A methionine on a strand of POP5, a protein subunit of ribonuclease P/MRP from Tetraselmis, lies where both helices of a 64-residue minibinder reach the target. The site spans this sheet and the helices beside it. Every structure and outcome here is a computed prediction, untested by experiment.

Target sequence: MVRFKNRYLVMELIWKDGKIDYSLDTGHVQTVLRASLEENYGAVALGLALTSLQVKYFDATTNLLIIRCNRSQVEQVWCSATLITQIDNRTVMARLVHLAGTLRCCQEAAVSFHRAASERLPPSLRHRADPNAEAAIMALSR

Starting binder: EEEEEEDREMMEKWMKELYDLVEKIVKNYPNGEGHKKIIKKLKKKLAEIAEFFSYRLKKLEEKQ

Predicted complex (target, then binder):
């Protein structure tokens, strides 16, 4: 049996309108990501991805996004995420913050991003930063 | 001014990462028609990123 090696894309969603949509969840992002992968790389690439490709974490307040994928498809998934243009009819771009080879490195980068992003929130919104976000990130499973 | 410098640094890093991604795709698919379409889309994304930061710069200037 061949050992799977996962990679973790720590990404940021950047919205053109700058608005926070608290109803957006991992399922919305995952559906859009899968559609982009299929559009750009075809049904075979999507089929190969289904066992490993998962949106592990999304925080709508900081726009922190964590995607797990197989090592062999990292560039395809990164490219497919980069080429996303809309979620729920809102213009969005996704940029890579860190590519991690282990869950631990992913968690460290994500916590660092969360802290920086929380400090950049407008003063009126800083209290909405989830006080449990770091615990949730550190509790993620492979 | 602080926001402007942060935006410039983010744009530069993001553009560099996308150039690196394009280079990796070219190496993995040197003659495929599919990779040419993806490369064209990524080059368009670079222009969109530049436009986005230009828009944000305009909004910062409007504050003062």
């Amino acid at each position: 049996m061949v050992r799977f090696k996962n990679r973790y894309l720590v990404m940021e969603l950047i919205w053109k309108d700058g608005k926070i949509d608290y109803s957006l969840d991992t399922g919305h992002v995952q559906t859009v990501l899968r559609a982009s992968l299929e559009e750009n790389y075809g049904a075979v690439a999507l089929g190969l991805a289904l066992t490993s490709l998962q949106v592990k974490y999304f925080d709508a307040t900081t726009n922190l996004l964590i995607i797990r994928c197989n090592r062999s498809q990292v560039e395809q998934v990164w490219c497919s995420a980069t080429l996303i243009t809309q979620i729920d009819n809102r213009t969005v771009m996704a940029r890579l913050v860190h590519l991690a080879g282990t869950l631990r490195c992913c968690q460290e980068a994500a916590v660092s991003f969360h802290r920086a992003a929380s400090e950049r929130l407008p003063p009126s919104l800083r209290h909405r930063a989830d006080p449990n976000a770091e615990a949730a990130i550190m509790a993620l499973s492979r | 001014e602080e926001e402007e410098e942060e935006d410039r640094e983010m744009m530069e890093k993001w553009m560099k990462e996308l150039y690196d991604l394009v280079e990796k795709i070219v190496k993995n698919y040197p003659n495929g028609e599919g990779h040419k379409k993806i490369i064209k889309k990524l080059k368009k994304k670079l222009a969109e990123i530049a436009e986005f930061f230009s828009y944000r710069l305009k909004k910062l200037e409007e504050k003062q």

At the start, binder W14 on the first helix and F52 on the second both rest on that methionine, target M93, and on target I14. Binder L18, L21, I25 and L42 cover the target helix carrying W78, C79, T82 and L83. Each mutant is compared with the parent, meaning the best design so far, and all substitutions are in the binder.

E6→Q is predicted to leave binding about as it is. The glutamate in the first helix only grazes target R120, and so does the glutamine, so the charge appears to contribute little. The parent stays.

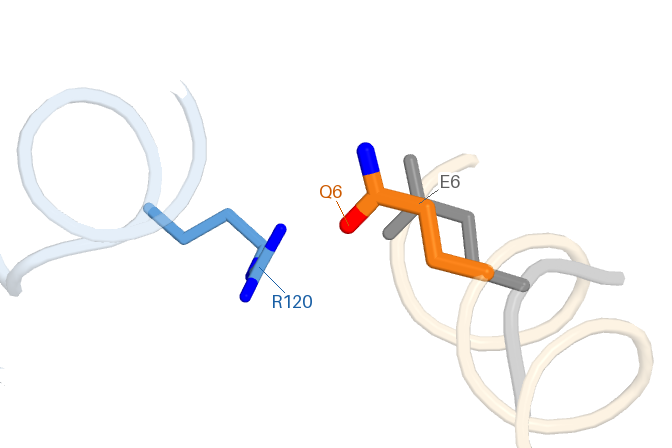
E6→Q beside target R120, with the old side chain in gray, the new one in orange and target residues in blue. These views use one predicted model apiece and draw its polar contacts as dashes; the text follows the consensus of the predictions, so the two can differ.

For E6→H, W14→H and I38→V together, the prediction is an improvement. H6 packs against target R120 and hydrogen-bonds to it. H14 keeps the tryptophan's contacts with target M93 and R95 but gives up target I14, while V38 stays on target N40 and Y41 and adds C79. Binder K24 also gains a salt bridge to target E75. No single substitution can take the credit, and all three enter the new parent.

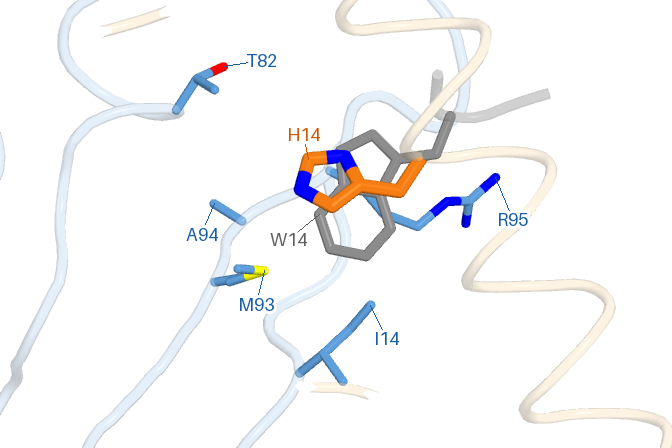
W14→H among target I14, M93 and R95.

With H35→I, V38→D and L42→P, engagement with the target likely fades sharply, and no reliable complex emerges. In the parent, these second-helix residues cover target N40, Y41, C79, T82 and L83. Aspartate brings charge to a packing position and proline tends to break helices, so either could be responsible. The mutant is dropped.

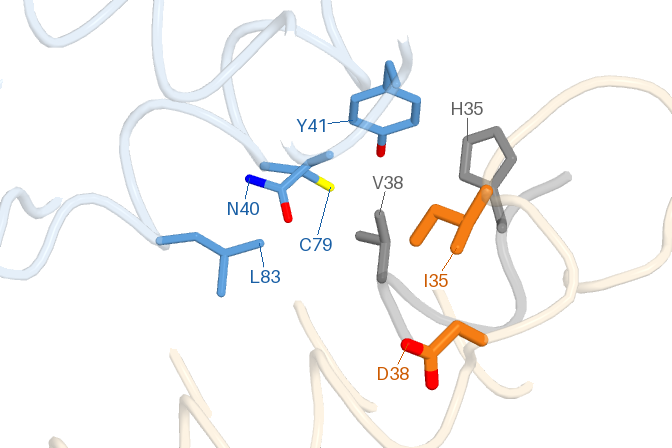
H35→I and V38→D, overlaid on the parent's pose, near target N40, Y41, C79 and L83.

Introduce M10→I and predicted binding improves. The side chain trades target I14 for R95, while binder H14 loses touch with target M93. A compact, branched residue may sit well against the arginine's aliphatic stem, though the contacts alone do not explain the gain. This mutant becomes the parent.

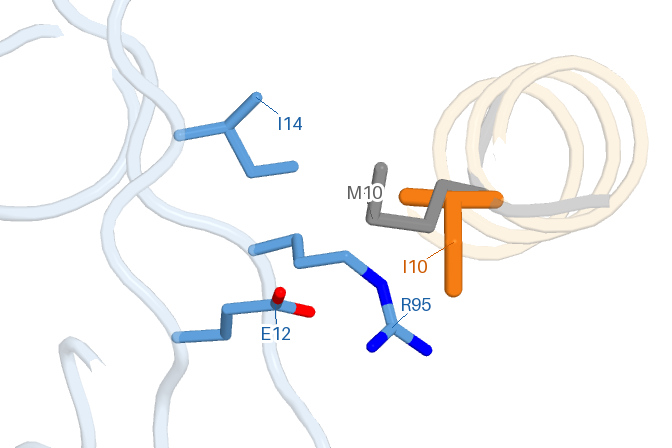
M10→I near target E12, I14 and R95.

The computed effect of Y55→H on binding is a reduction. The tyrosine, late in the second helix, lies against target K16, which the smaller histidine hardly reaches. Binder E51 also loses its salt bridge to that lysine, and binder R56 leaves target I14. The larger ring may help organize this corner, and the parent keeps it.

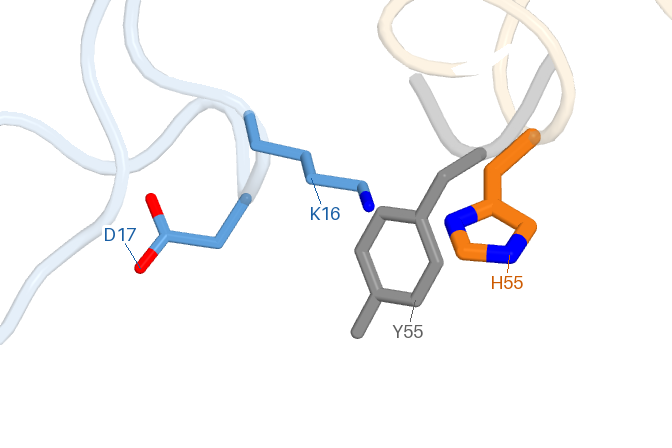
Y55→H beside target K16 and D17.

In silico, L42→A with Y55→R should lower affinity greatly, as the binder finds no convincing placement. Alanine is probably too short to replace the leucine on target T82 and L83, and arginine puts a positive charge next to target K16. Their effects cannot be separated, and neither is kept.

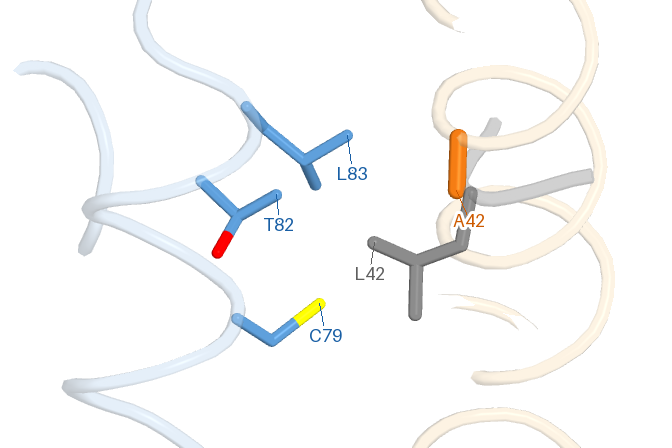
L42→A facing target C79, T82 and L83.

G34→N, I49→R and F52→L together are predicted to weaken binding severely, leaving no dependable model of the complex. G34 only brushes target Y41, but I49 sits on target M93, and F52 spreads across target I14, W15, K16, T91, V92 and M93. Adding charge and removing a broad ring on this largely nonpolar patch is a plausible cause. The parent stands.

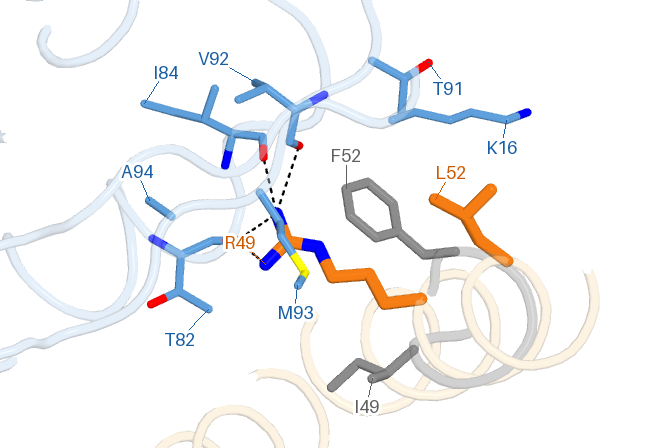
F52→L and I49→R near target K16, T91, V92 and M93.

For N28→K, the prediction is a neutral change. At the end of the first helix, a hydrogen bond to target E75 becomes a salt bridge. Charge pairs near solvent often gain little, since both partners must shed water to meet. The substitution is not adopted here.

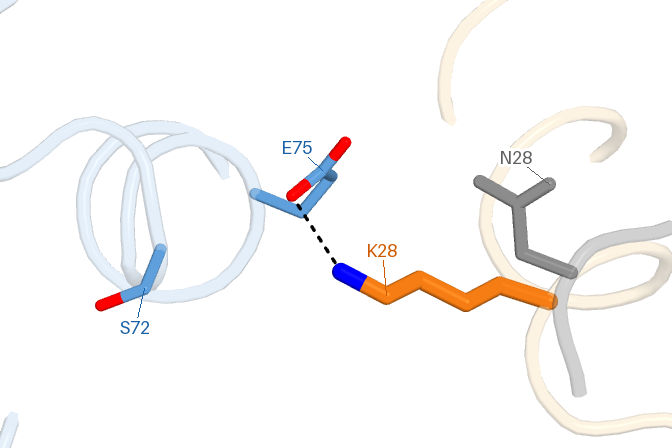
N28→K beside target S72 and E75.

With V38→I and I49→A, engagement likely fades. Restoring the original isoleucine at 38 keeps target N40 and Y41 but loses C79, and binder H35 comes off target Y41. A49 scarcely reaches target M93, although binder K45 now touches it. Thinner cover over the methionine may matter, but neither substitution is tested alone. Both are discarded.

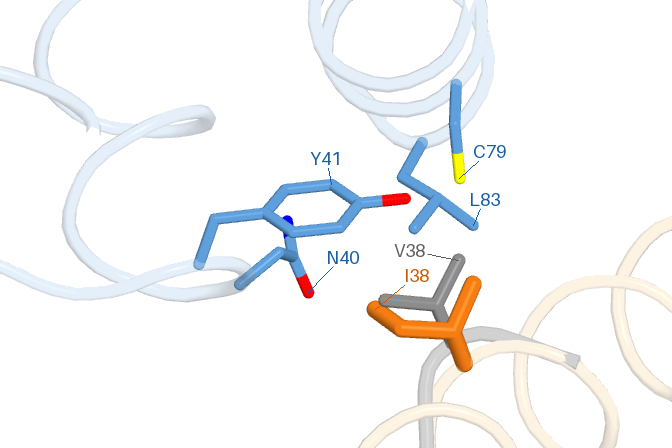
V38→I among target N40, Y41, C79 and L83.

Introduce K41→R with R56→Q and predicted binding declines steeply, with no trustworthy pose. In the parent, K41 forms a salt bridge with target E39, hydrogen-bonds to N40 and leans on L83. Binder R56 lies along target I14 and K16 and hydrogen-bonds to the backbone of W15. Arginine at 41 keeps the charge but changes its shape, while glutamine at 56 loses charge and reach. Either could hurt, and the parent remains.

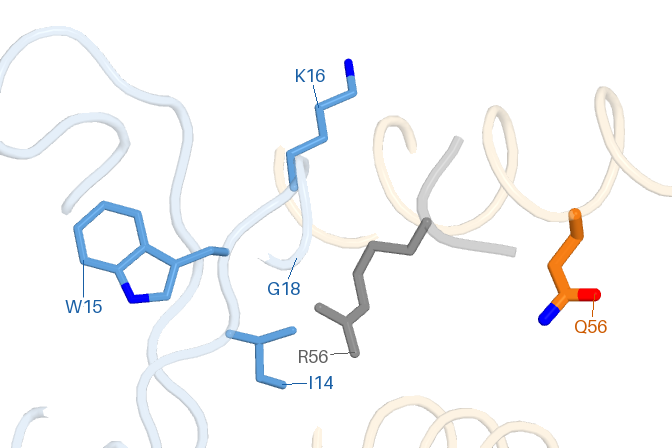
R56→Q, overlaid on the parent's pose, near target I14, W15 and K16.

Judged against the parent, the modelled effect of N28→H, E51→Y and Y55→E is a reduction in binding. H28 preserves the hydrogen bond to target E75. The other two swap acid and ring around target K16: Y51 makes only glancing contact, and E55 packs there without replacing the lost salt bridge. The lysine seems to prefer the original arrangement, which is retained.

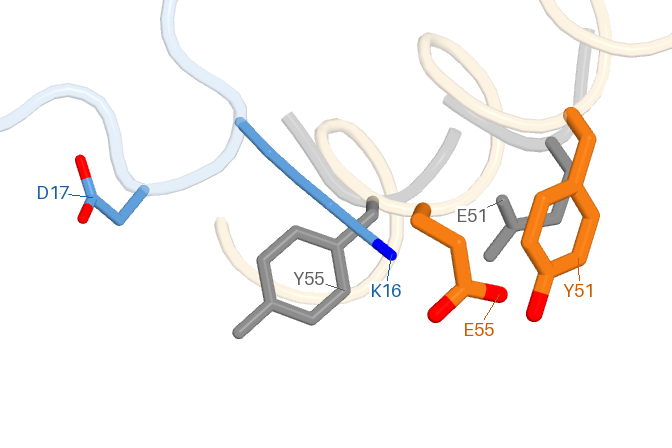
Y55→E and E51→Y around target K16 and D17.

In silico, I25→F should lower affinity substantially. The isoleucine in the first helix rests on target C79, and the phenylalanine extends to target Y41 and E75 as well, while binder L42 loses target T82. Touching more residues need not mean fitting better, and the ring may crowd the space between the helices. I25 stays.

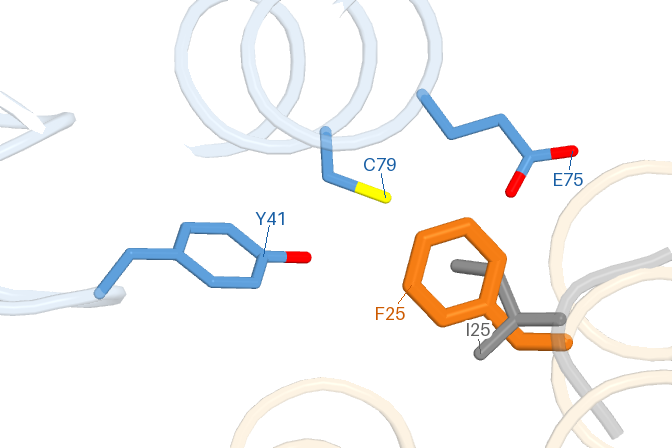
I25→F among target Y41, E75 and C79.

K24→L is predicted to make little difference to binding. The lysine packs against target E75 in this parent, and leucine does likewise while adding target W78. This first-helix position apparently accepts either a charged or a nonpolar chain, and the parent is unchanged.

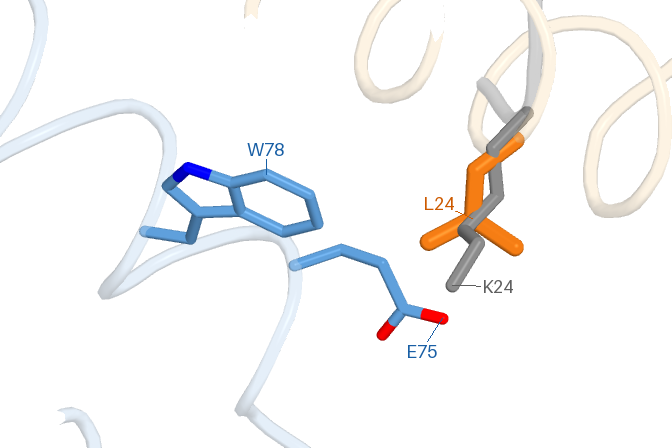
K24→L beside target E75 and W78.

For R56→K, the prediction is a setback. Lysine keeps the charge and the contact with target I14, but loses target K16 and the hydrogen bond to the W15 backbone. The salt bridge from binder E51 to target K16 goes too. This suggests that arginine's reach and guanidinium group matter beyond its charge, and R56 is kept.

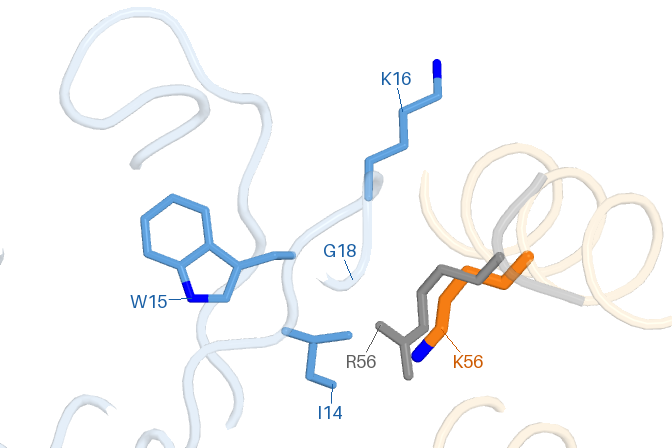
R56→K near target I14, W15 and K16.

With E17→F, K45→S and R56→M, engagement likely fades drastically, and the complex cannot be modelled with confidence. Phenylalanine cannot form E17's salt bridge to target R95, and serine lacks the long stem that K45 lays on target T82 and L83. Methionine cannot supply R56's hydrogen bond to the target backbone. The blame may be shared, and none is carried forward.

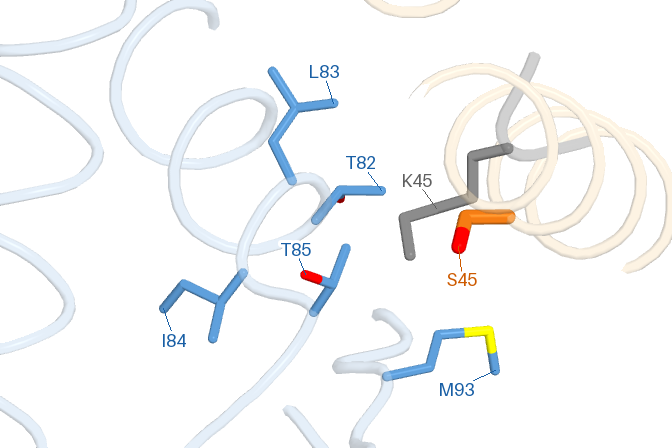
K45→S near target T82, L83 and M93.

Introduce I25→Y with R56→W and predicted binding drops heavily, with no credible pose. Tyrosine puts a ring where isoleucine meets target C79, and tryptophan replaces the flexible arginine beside target W15 and K16. Both positions have already fared worse when changed alone, so both may contribute. The parent holds.

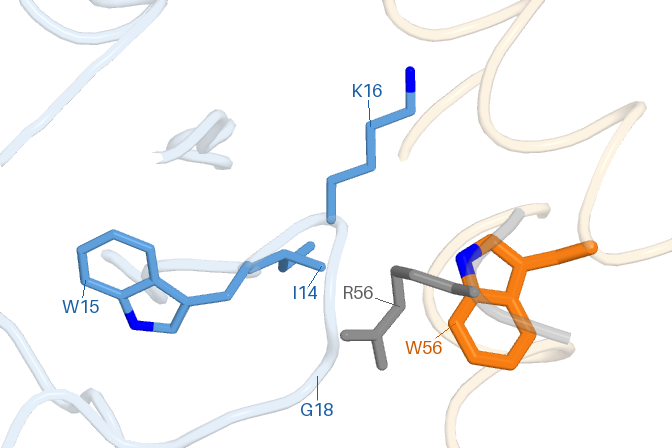
R56→W, overlaid on the parent's pose, near target I14, W15 and K16.

The computed effect of E17→H with N28→K is an improvement in binding. H17, midway along the first helix, gives up the salt bridge to target R95 and instead packs on target L96 and hydrogen-bonds to its backbone. K28 pairs with target E75 and hydrogen-bonds to the backbone of target S72, while binder H14 regains target M93. Since N28→K alone was neutral, the gain probably comes from H17 or from the combination. Both are kept.

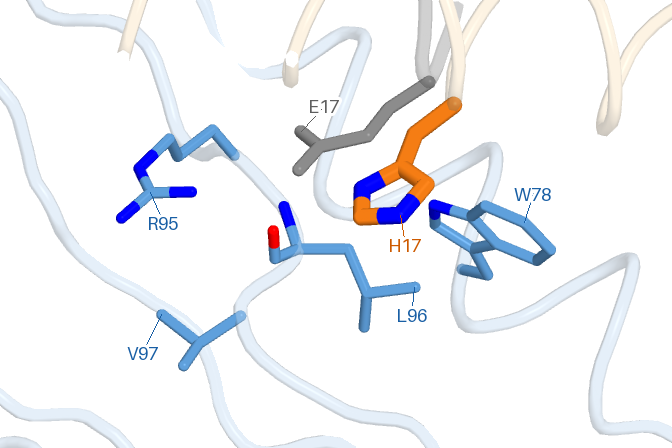
E17→H among target W78, R95, L96 and V97.

This mutant is the best design overall, with a confidently modelled interface and far better predicted binding than the start. It carries E6→H, M10→I, W14→H, E17→H, N28→K and I38→V.

Final binder: EEEEEHDREIMEKHMKHLYDLVEKIVKKYPNGEGHKKVIKKLKKKLAEIAEFFSYRLKKLEEKQ

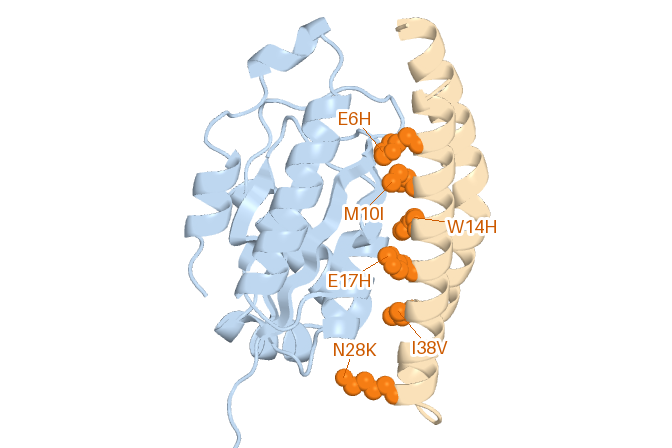
The final complex, with the target in pale blue, the binder in pale orange and side chains that differ from the start as orange spheres.

On the target's sheet, the predictions favor nonpolar cover over M93 and I14, supplied by binder I49 and F52, though these were only changed alongside other residues. Around target K16 they favor an acid at binder 51, tyrosine at 55 and an arginine at 56 that reaches the target's W15 backbone. Near target R95, L96 and R120, they favor isoleucine at binder 10 and, on evidence from combined substitutions, histidines at 6, 14 and 17.

On the target's helical face, the favored design places aliphatic side chains at binder 21, 25, 38 and 42 around target C79, with lysines at 41 and 45 against target N40, L83 and T82. Binder 24 and 28, near target E75, are more forgiving. The predictions argue most clearly against an aromatic ring at 25, histidine at 55 and replacing R56. More tentatively, they also discourage charge at 38 or 49, proline at 42, and shrinking the side chains at 42, 45, 49 and 52.